A nanobody against the UPF0102 protein GBA63_10065

The surface this nanobody covers runs along a helix, through the loop that follows and onto a strand, mixing charged and hydrophobic side chains with exposed backbone. It belongs to the UPF0102 protein GBA63_10065 from Rubrobacteraceae, possibly shown here as a single domain. All structures and binding changes are computed predictions, and none is confirmed by measurement.

Target: MPGPPPELRRGLGLNNRPSGKRGERLARRFLEERGYTVVDQNYRTRHGELDLVASKDGTLVVVEVKLRRGTGFGDPLEAITLRKQRTIRAITEEYLLEKSPTFHTLRFDAIGILARSDGVRISHVTDAF

Starting nanobody: QVQLQESGGGLVQPGGSLRLSCAASGTIYGGYYMGWYRQAPGKERELVASIQSQGRINYAESVEGRFTISRDNVKNTLYLQMNSLKPEDTAMYYCRDLLYGSWGQGTQVTVSS

Here is the predicted structure of the unmutated complex.
């Protein structure tokens, strides 16, 4: 018995074709499984975007997500340049002014995702910058 | 870039009061996300109180009702009024710009008979 046409399988919400945002979906699930609530995603300004904004136990967390593919066994997380760090903080200032969220403290994290043929490896660094 | 300097620490008896000050210099973009942290010997640094834009304030549970954070935007100074001090409040107290991450050098508070 022939299966459904490839186009129909994709059309039934199985449109899980690779996209530029796959890493962010993985990072969001990773955080939610660990007790975070993702309160914002892809917050954009003229100067760039914040990937994820999450909350846990009164801490507001801005999370930079890096996805790479490779065959290496090294740490999935690359260093975030000082320029990128400054940009993220500036966008965060705009975010805080616009959204006025309530929080006890603010933290900047990184999530690195290394996609390999045999699966993915996820590294979460708290207070990454 | 913000440079921060704390003052006002000292030795005080239980039940006493102290007022800490944090003078900020350099560029402060409103200085609206500031906080006080403390670190007791052998312990991690913990948040004590923070103040946000439009005067929103948060306190650690252990100090709520006893400590009051405030800010003088004209003098670029953050304050911590500490009342009803207890021996467990003994620590080095630091002020911090929460958004840009700058730290002061700290001021010692010791509560002892």
């Amino acid at each position: 018995m022939p299966g459904p046409p490839p186009e129909l399988r994709r059309g039934l919400g199985l449109n899980n074709r690779p996209s530029g945002k796959r890493g962010e979906r993985l990072a969001r699930r990773f955080l939610e499984e660990r007790g975070y609530t993702v309160v914002d995603q892809n917050y954009r300004t003229r100067h760039g975007e914040l990937d994820l904004v999450a909350s846990k136990d009164g801490t507001l967390v801005v999370v930079e997500v890096k996805l790479r593919r490779g065959t290496g066994f090294g740490d999935p997380l690359e260093a975030i340049t000082l320029r990128k760090q400054r940009t993220i903080r500036a966008i965060t200032e705009e975010y805080l002014l616009e959204k006025s969220p309530t929080f006890h403290t603010l933290r900047f994290d990184a999530i690195g995702i290394l996609a390999r043929s045999d699966g993915v490896r996820i590294s979460h660094v708290t207070d990454a910058f | 870039q913000v440079q921060l300097q704390e003052s006002g620490g000292g030795l005080v008896q239980p039940g006493g009061s102290l007022r800490l000050s944090c003078a900020a210099s350099g560029t402060i973009y409103g200085g609206y996300y500031m906080g006080w942290y403390r670190q007791a010997p052998g312990k991690e640094r913990e948040l004590v109180a923070s103040i946000q834009s439009q005067g929103r304030i948060n306190y650690a549970e252990s100090v709520e009702g006893r400590f009051t954070i405030s800010r003088d935007n004209v003098k670029n100074t953050l304050y911590l009024q500490m009342n009803s001090l207890k021996p467990e409040d003994t620590a080095m107290y630091y002020c911090r710009d929460l958004l840009y991450g700058s730290w002061g050098q700290g001021t010692q508070v010791t509560v002892s008979s």

Numbering is sequential along each chain and follows no antibody scheme. Each trial mutates the best design so far, called the reference.

In the model, does changing the binder's Leu99 to Pro tighten or loosen the complex? It loosens it, and the starting design remains the reference. Leu99, in CDR3, lies against Thr92 and Glu93 of the target helix and hydrogen-bonds through its backbone to the target's Arg89. The variant cannot be placed reliably. Proline offers less hydrophobic reach and restricts the backbone, either of which could explain the loss.

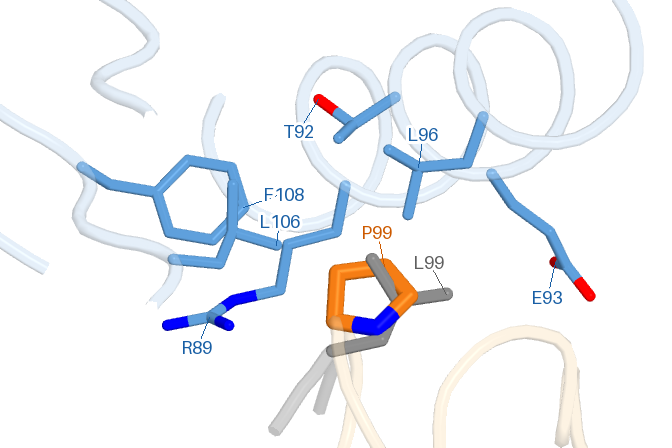
Leu99 to Pro near target Arg89, Thr92 and Glu93, with the old side chain gray, the new one orange and target residues blue. Here and below, any dashes link polar atoms that lie close in one sampled model; some don't hold up in repeat predictions, and the text doesn't count them.

Should the binder's Tyr100 to Val go into affinity maturation? No; it is predicted to undermine binding. This CDR3 tyrosine rests against the target's Arg89 and hydrogen-bonds to its Glu93. Valine is short and has no polar group, so it probably replaces neither interaction, and the model finds no dependable arrangement for the complex.

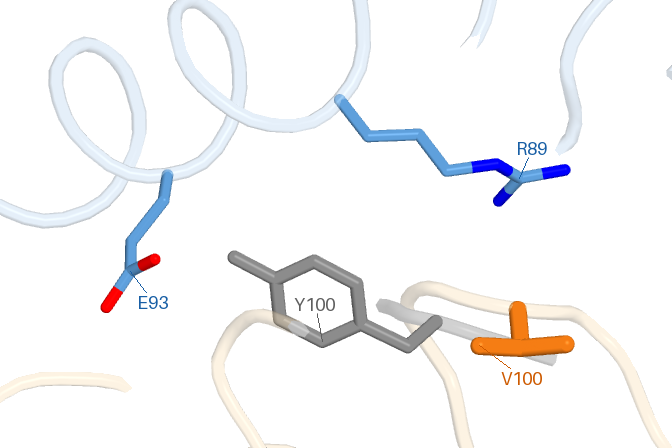
Tyr100 to Val, with target Arg89 and Glu93.

Is predicted binding worse or better with the binder's Tyr100 changed to Ser? Worse, so tyrosine stays. Again the placement is uncertain. Serine keeps a hydroxyl but holds it close to the backbone, which suggests that reaching the target's Arg89 and Glu93 takes a larger side chain.

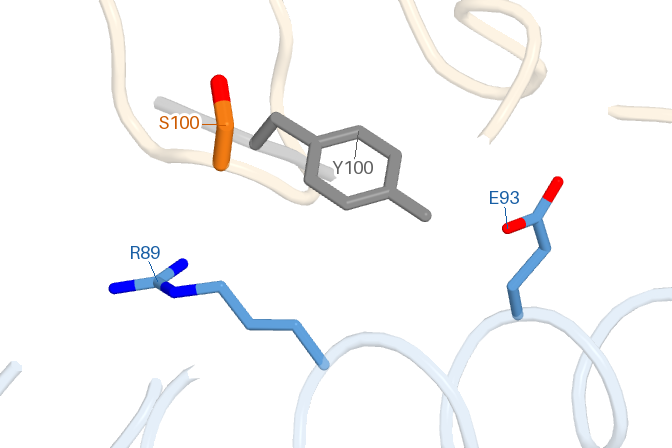
Tyr100 to Ser, with target Arg89 and Glu93.

What happens to binding when the binder's Ser53 becomes His? It is predicted to go up, and this variant becomes the reference. Ser53, in CDR2, has no lasting contact with the target, whereas histidine reaches Leu97 on the target helix. The ring probably helps by covering hydrophobic surface that serine leaves open.

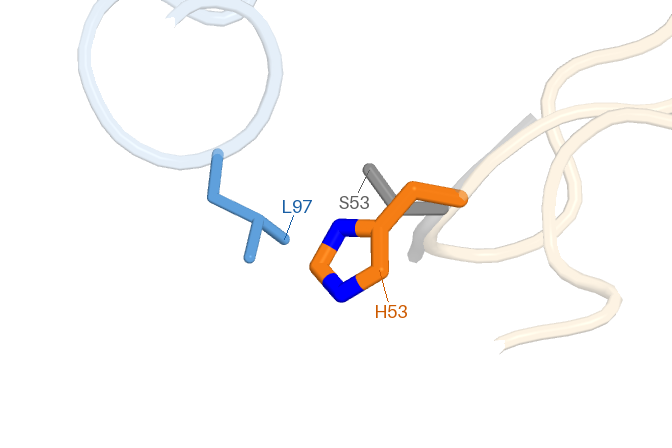
Ser53 to His, with target Leu97.

Is the variant with the binder's Tyr32 changed to Lys worse at binding than the reference? No, it is predicted to be better, and Lys32 is carried forward. The CDR1 tyrosine does not engage the target consistently. Lysine forms a salt bridge with the target's Glu93, so the likely benefit is a positive charge placed beside an acidic side chain.

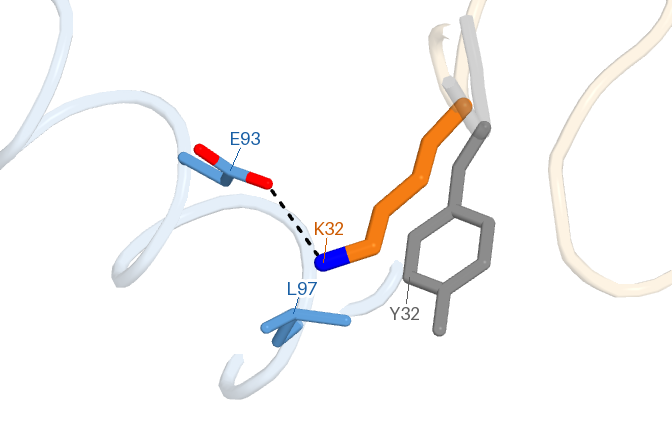
Tyr32 to Lys, with target Glu93 and Leu97.

Does changing the binder's Arg56 to His and Leu98 to Thr reduce its hold on the target? Yes, the modelled hold is reduced, and neither mutation is kept. In CDR2, Arg56 grazes the target's Pro101 and Thr102, while histidine grazes Phe103. In CDR3, Leu98 lightly meets the target from Phe103 to Leu106 and at Phe108; threonine slips away from Phe103 and His104 and brushes Arg89. A new salt bridge between the binder's Arg96 and the target's Asp127 does not rescue the pair. This trial cannot separate the two mutations.

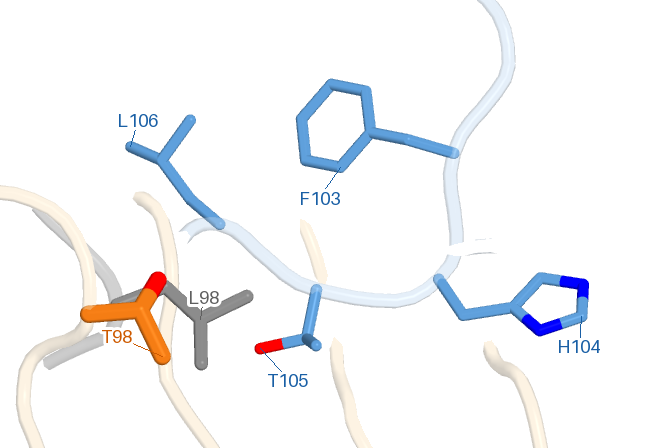
Leu98 to Thr, with target Phe103, His104, Thr105 and Leu106.

In the model, does changing the binder's Gln54 to Asn tighten or loosen the complex? It tightens it, giving a new reference. Gln54, in CDR2, only skims the target's Leu97, and the shorter asparagine makes no regular contact. Elsewhere, the binder's Leu98 settles against the target's Leu106. The benefit may be indirect, since the contacts at position 54 do not explain it.

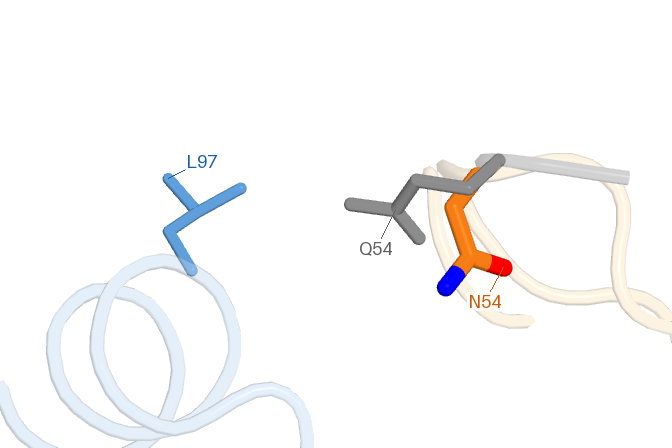
Gln54 to Asn, with target Leu97.

Should the binder's Ser50 to Tyr and Leu99 to Asp go into affinity maturation together? No; predicted binding falls sharply, and both are dropped. Ser50, in CDR2, hydrogen-bonds to the backbone of the target's His104. Leu99 keeps its bond to Arg89 and now lies against the target's Thr92, Glu93, Leu96 and Leu106. The variant has no trustworthy placement. Tyrosine may crowd the target backbone, and aspartate would put a negative charge among leucines and beside Glu93, but either mutation could be responsible.

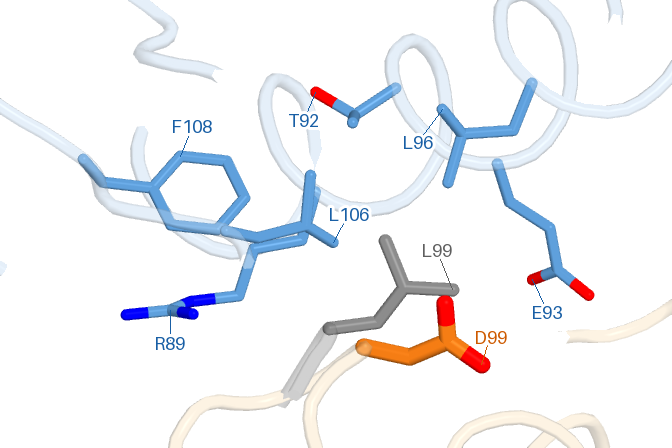
Leu99 to Asp, with the variant laid onto the earlier design's pose near target Thr92, Glu93, Leu96 and Leu106.

Is predicted binding worse or better with the binder's Gly31 changed to Leu and Asn58 to His? Better, and both join the reference. Position 31, in CDR1, has no persistent target contact with either residue. Position 58, in CDR2, rests against the target's His104 before and after, while the binder's Leu99 loses its contact with the target's Leu96. These contacts do not account for the gain, and neither mutation can be credited alone.

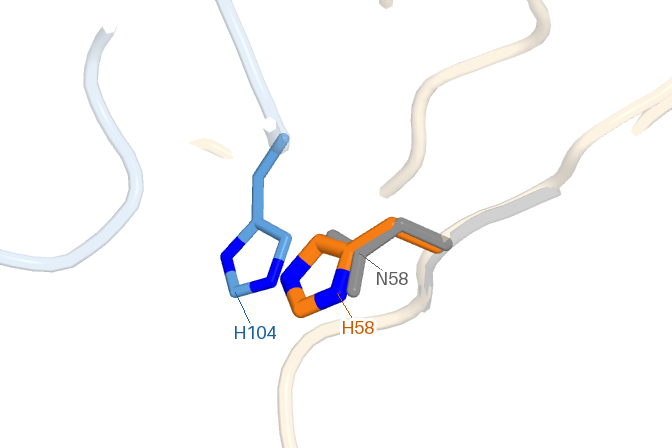
Asn58 to His, with target His104.

What happens to binding when the binder's Tyr33 becomes Phe? In the prediction it stays about level, so the reference keeps tyrosine. Both rings sit against the target's Leu96 and Phe103. This CDR1 position appears to work through its aromatic surface, with the hydroxyl adding little.

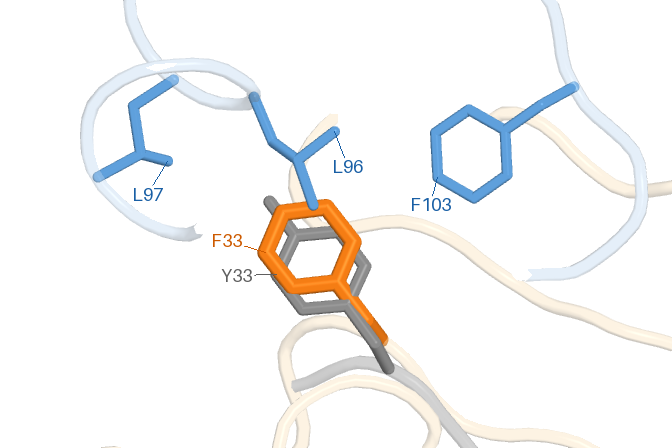
Tyr33 to Phe, with target Leu96, Leu97 and Phe103.

Is the variant with the binder's Lys32 changed to Arg worse at binding than the reference? No, the two are predicted to be comparable, and lysine stays. Arginine preserves the salt bridge to the target's Glu93, suggesting that the charge matters more than the shape of the group carrying it.

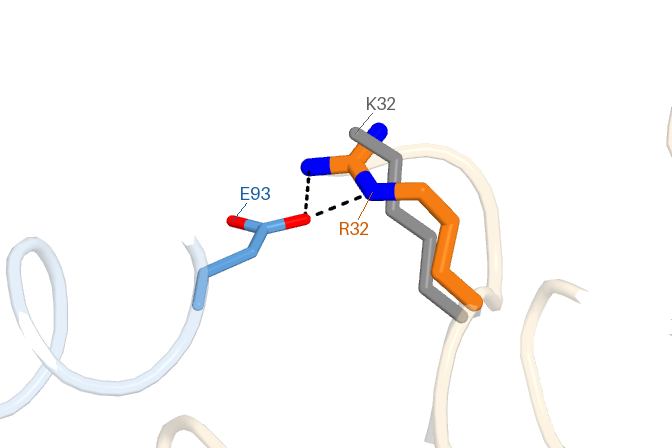
Lys32 to Arg, with target Glu93.

Does changing the binder's Tyr33 to Trp and Tyr100 to His reduce its hold on the target? No, the modelled hold becomes firmer, and the pair enters the reference. Tryptophan keeps the contacts with the target's Leu96 and Phe103 and extends to Glu93 and Leu97. His100 gives up tyrosine's contact with the target's Arg89 and its bond to Glu93, but makes a backbone hydrogen bond to Arg89.

CDR2 also engages the target loop more closely: the binder's Gln52 bonds to the backbone of Pro101, and its His53 touches and bonds to Ser100. The binder's Leu98 loses its close fit with the target's Leu106. The broader ring at position 33 is a plausible source of the gain, though this trial does not isolate it.

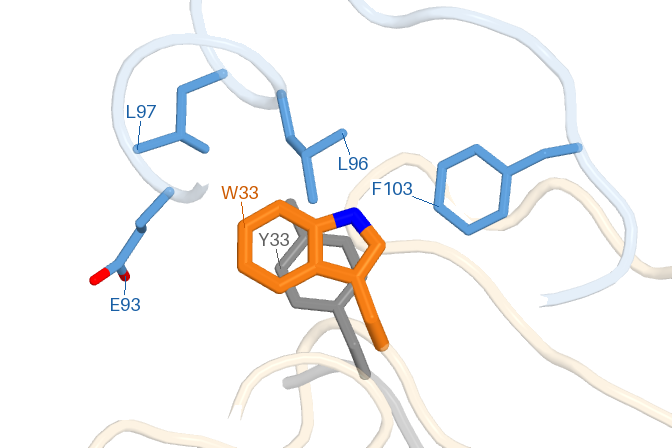
Tyr33 to Trp, with target Glu93, Leu96, Leu97 and Phe103.

In the model, does changing the binder's Arg56 to His on its own tighten or loosen the complex? Neither; it is about unchanged, and arginine stays. Here Arg56 hydrogen-bonds to the target's Ser100 backbone and to Thr102, which it also lies against. Histidine merely brushes Thr102, and the binder's His100 loses its bond to the target's Arg89. These bonds seem dispensable. That points toward Leu98 to Thr as the cause of the earlier paired loss, although the reference has changed since then.

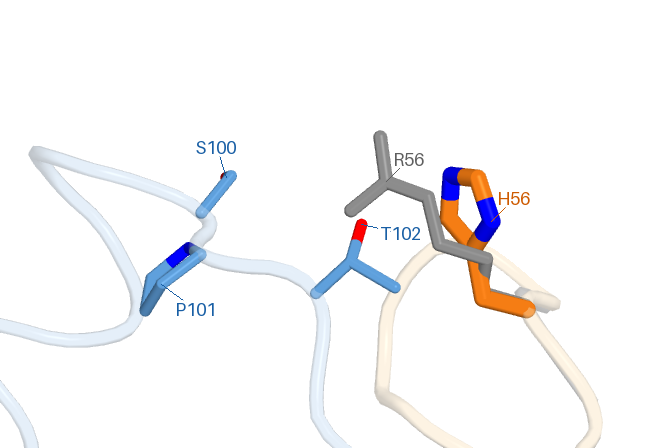
Arg56 to His, with target Ser100, Pro101 and Thr102.

Should the binder's Leu98 to Pro go into affinity maturation? No; it is predicted to weaken binding greatly. Leu98 only lightly meets the target's loop and strand. Proline gains a backbone hydrogen bond to the target's Arg89 and, along with the binder's Leu99, sits against Leu106. However, the binder's His53 loses the target's Leu97, and His100 loses its bond to Arg89. Proline may reshape CDR3 and shift the wider interface, so new local contacts need not mean a better design.

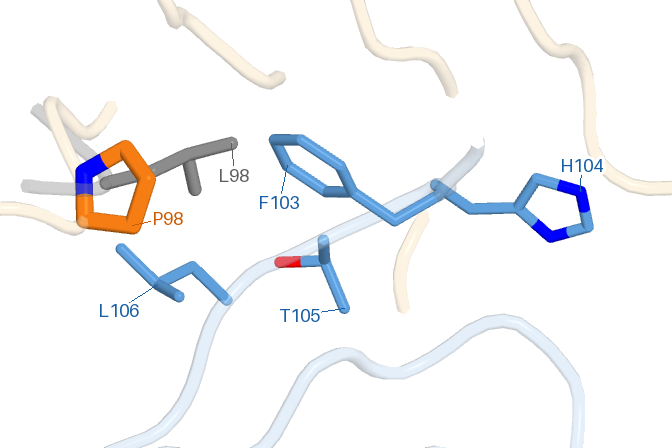
Leu98 to Pro, with target Phe103, His104, Thr105 and Leu106.

Is predicted binding worse or better with the binder's Trp33 changed to Phe? Worse, so tryptophan stays. Phenylalanine retains the target's Leu96 and Phe103 but no longer reaches Glu93 or Leu97. The binder's Gln52 also loses its bond to the target's Pro101, and His53 loses Ser100. Since phenylalanine and tyrosine perform alike earlier, this supports the larger ring as a contributor to the paired gain, perhaps partly by positioning CDR2. The separate value of His100 remains unknown.

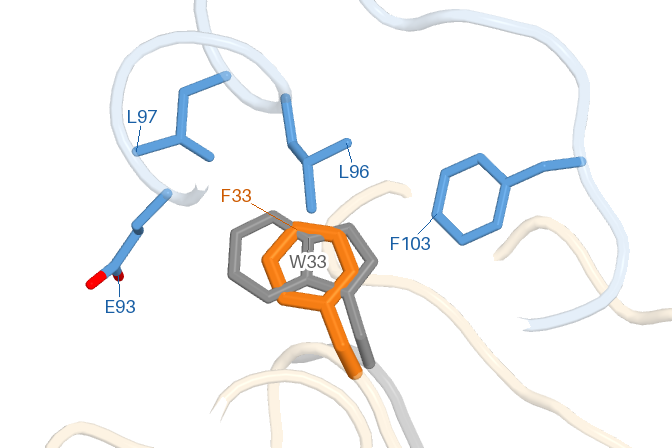
Trp33 to Phe, with target Glu93, Leu96, Leu97 and Phe103.

The best design overall carries Gly31 to Leu, Tyr32 to Lys, Tyr33 to Trp, Ser53 to His, Gln54 to Asn, Asn58 to His and Tyr100 to His. It is predicted to bind far better than the starting nanobody, with a confidently modelled interface.

Final nanobody: QVQLQESGGGLVQPGGSLRLSCAASGTIYGLKWMGWYRQAPGKERELVASIQHNGRIHYAESVEGRFTISRDNVKNTLYLQMNSLKPEDTAMYYCRDLLHGSWGQGTQVTVSS

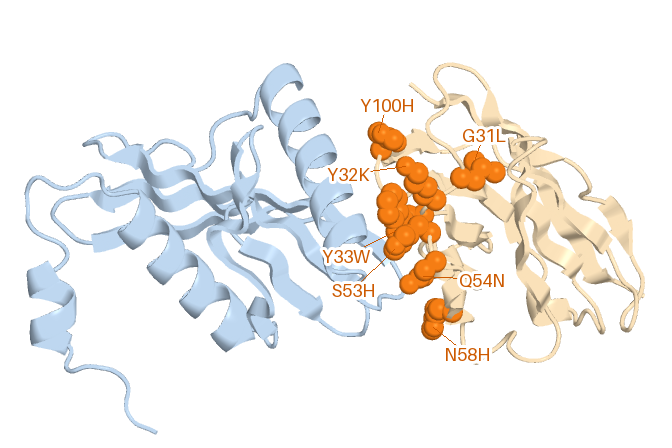
The whole final complex, with the target pale blue, the binder pale orange and side chains that differ from the start as orange spheres.

What does this target want from a binder? Along its helix, the predictions favor a positive charge at binder position 32 for Glu93, tryptophan at 33 spanning Leu96, Leu97 and the loop's Phe103, and histidine at 53 reaching Leu97 and Ser100. In CDR3 they favor leucine at 98 and 99, and a ring with a polar group at 100, near the target's Arg89.

Along the target's loop and strand, the best model relies on polar contacts: the binder's Ser50 and Gln52 bond to the backbone, His58 to His104, and framework Tyr37 to Thr105, with framework Leu47 resting alongside. Position 56 accepts arginine or histidine. The predictions argue against proline at 98 or 99, valine or serine at 100, and a smaller ring at 33. Thr98, Tyr50 and Asp99 are also suspect, though each appears only alongside another mutation.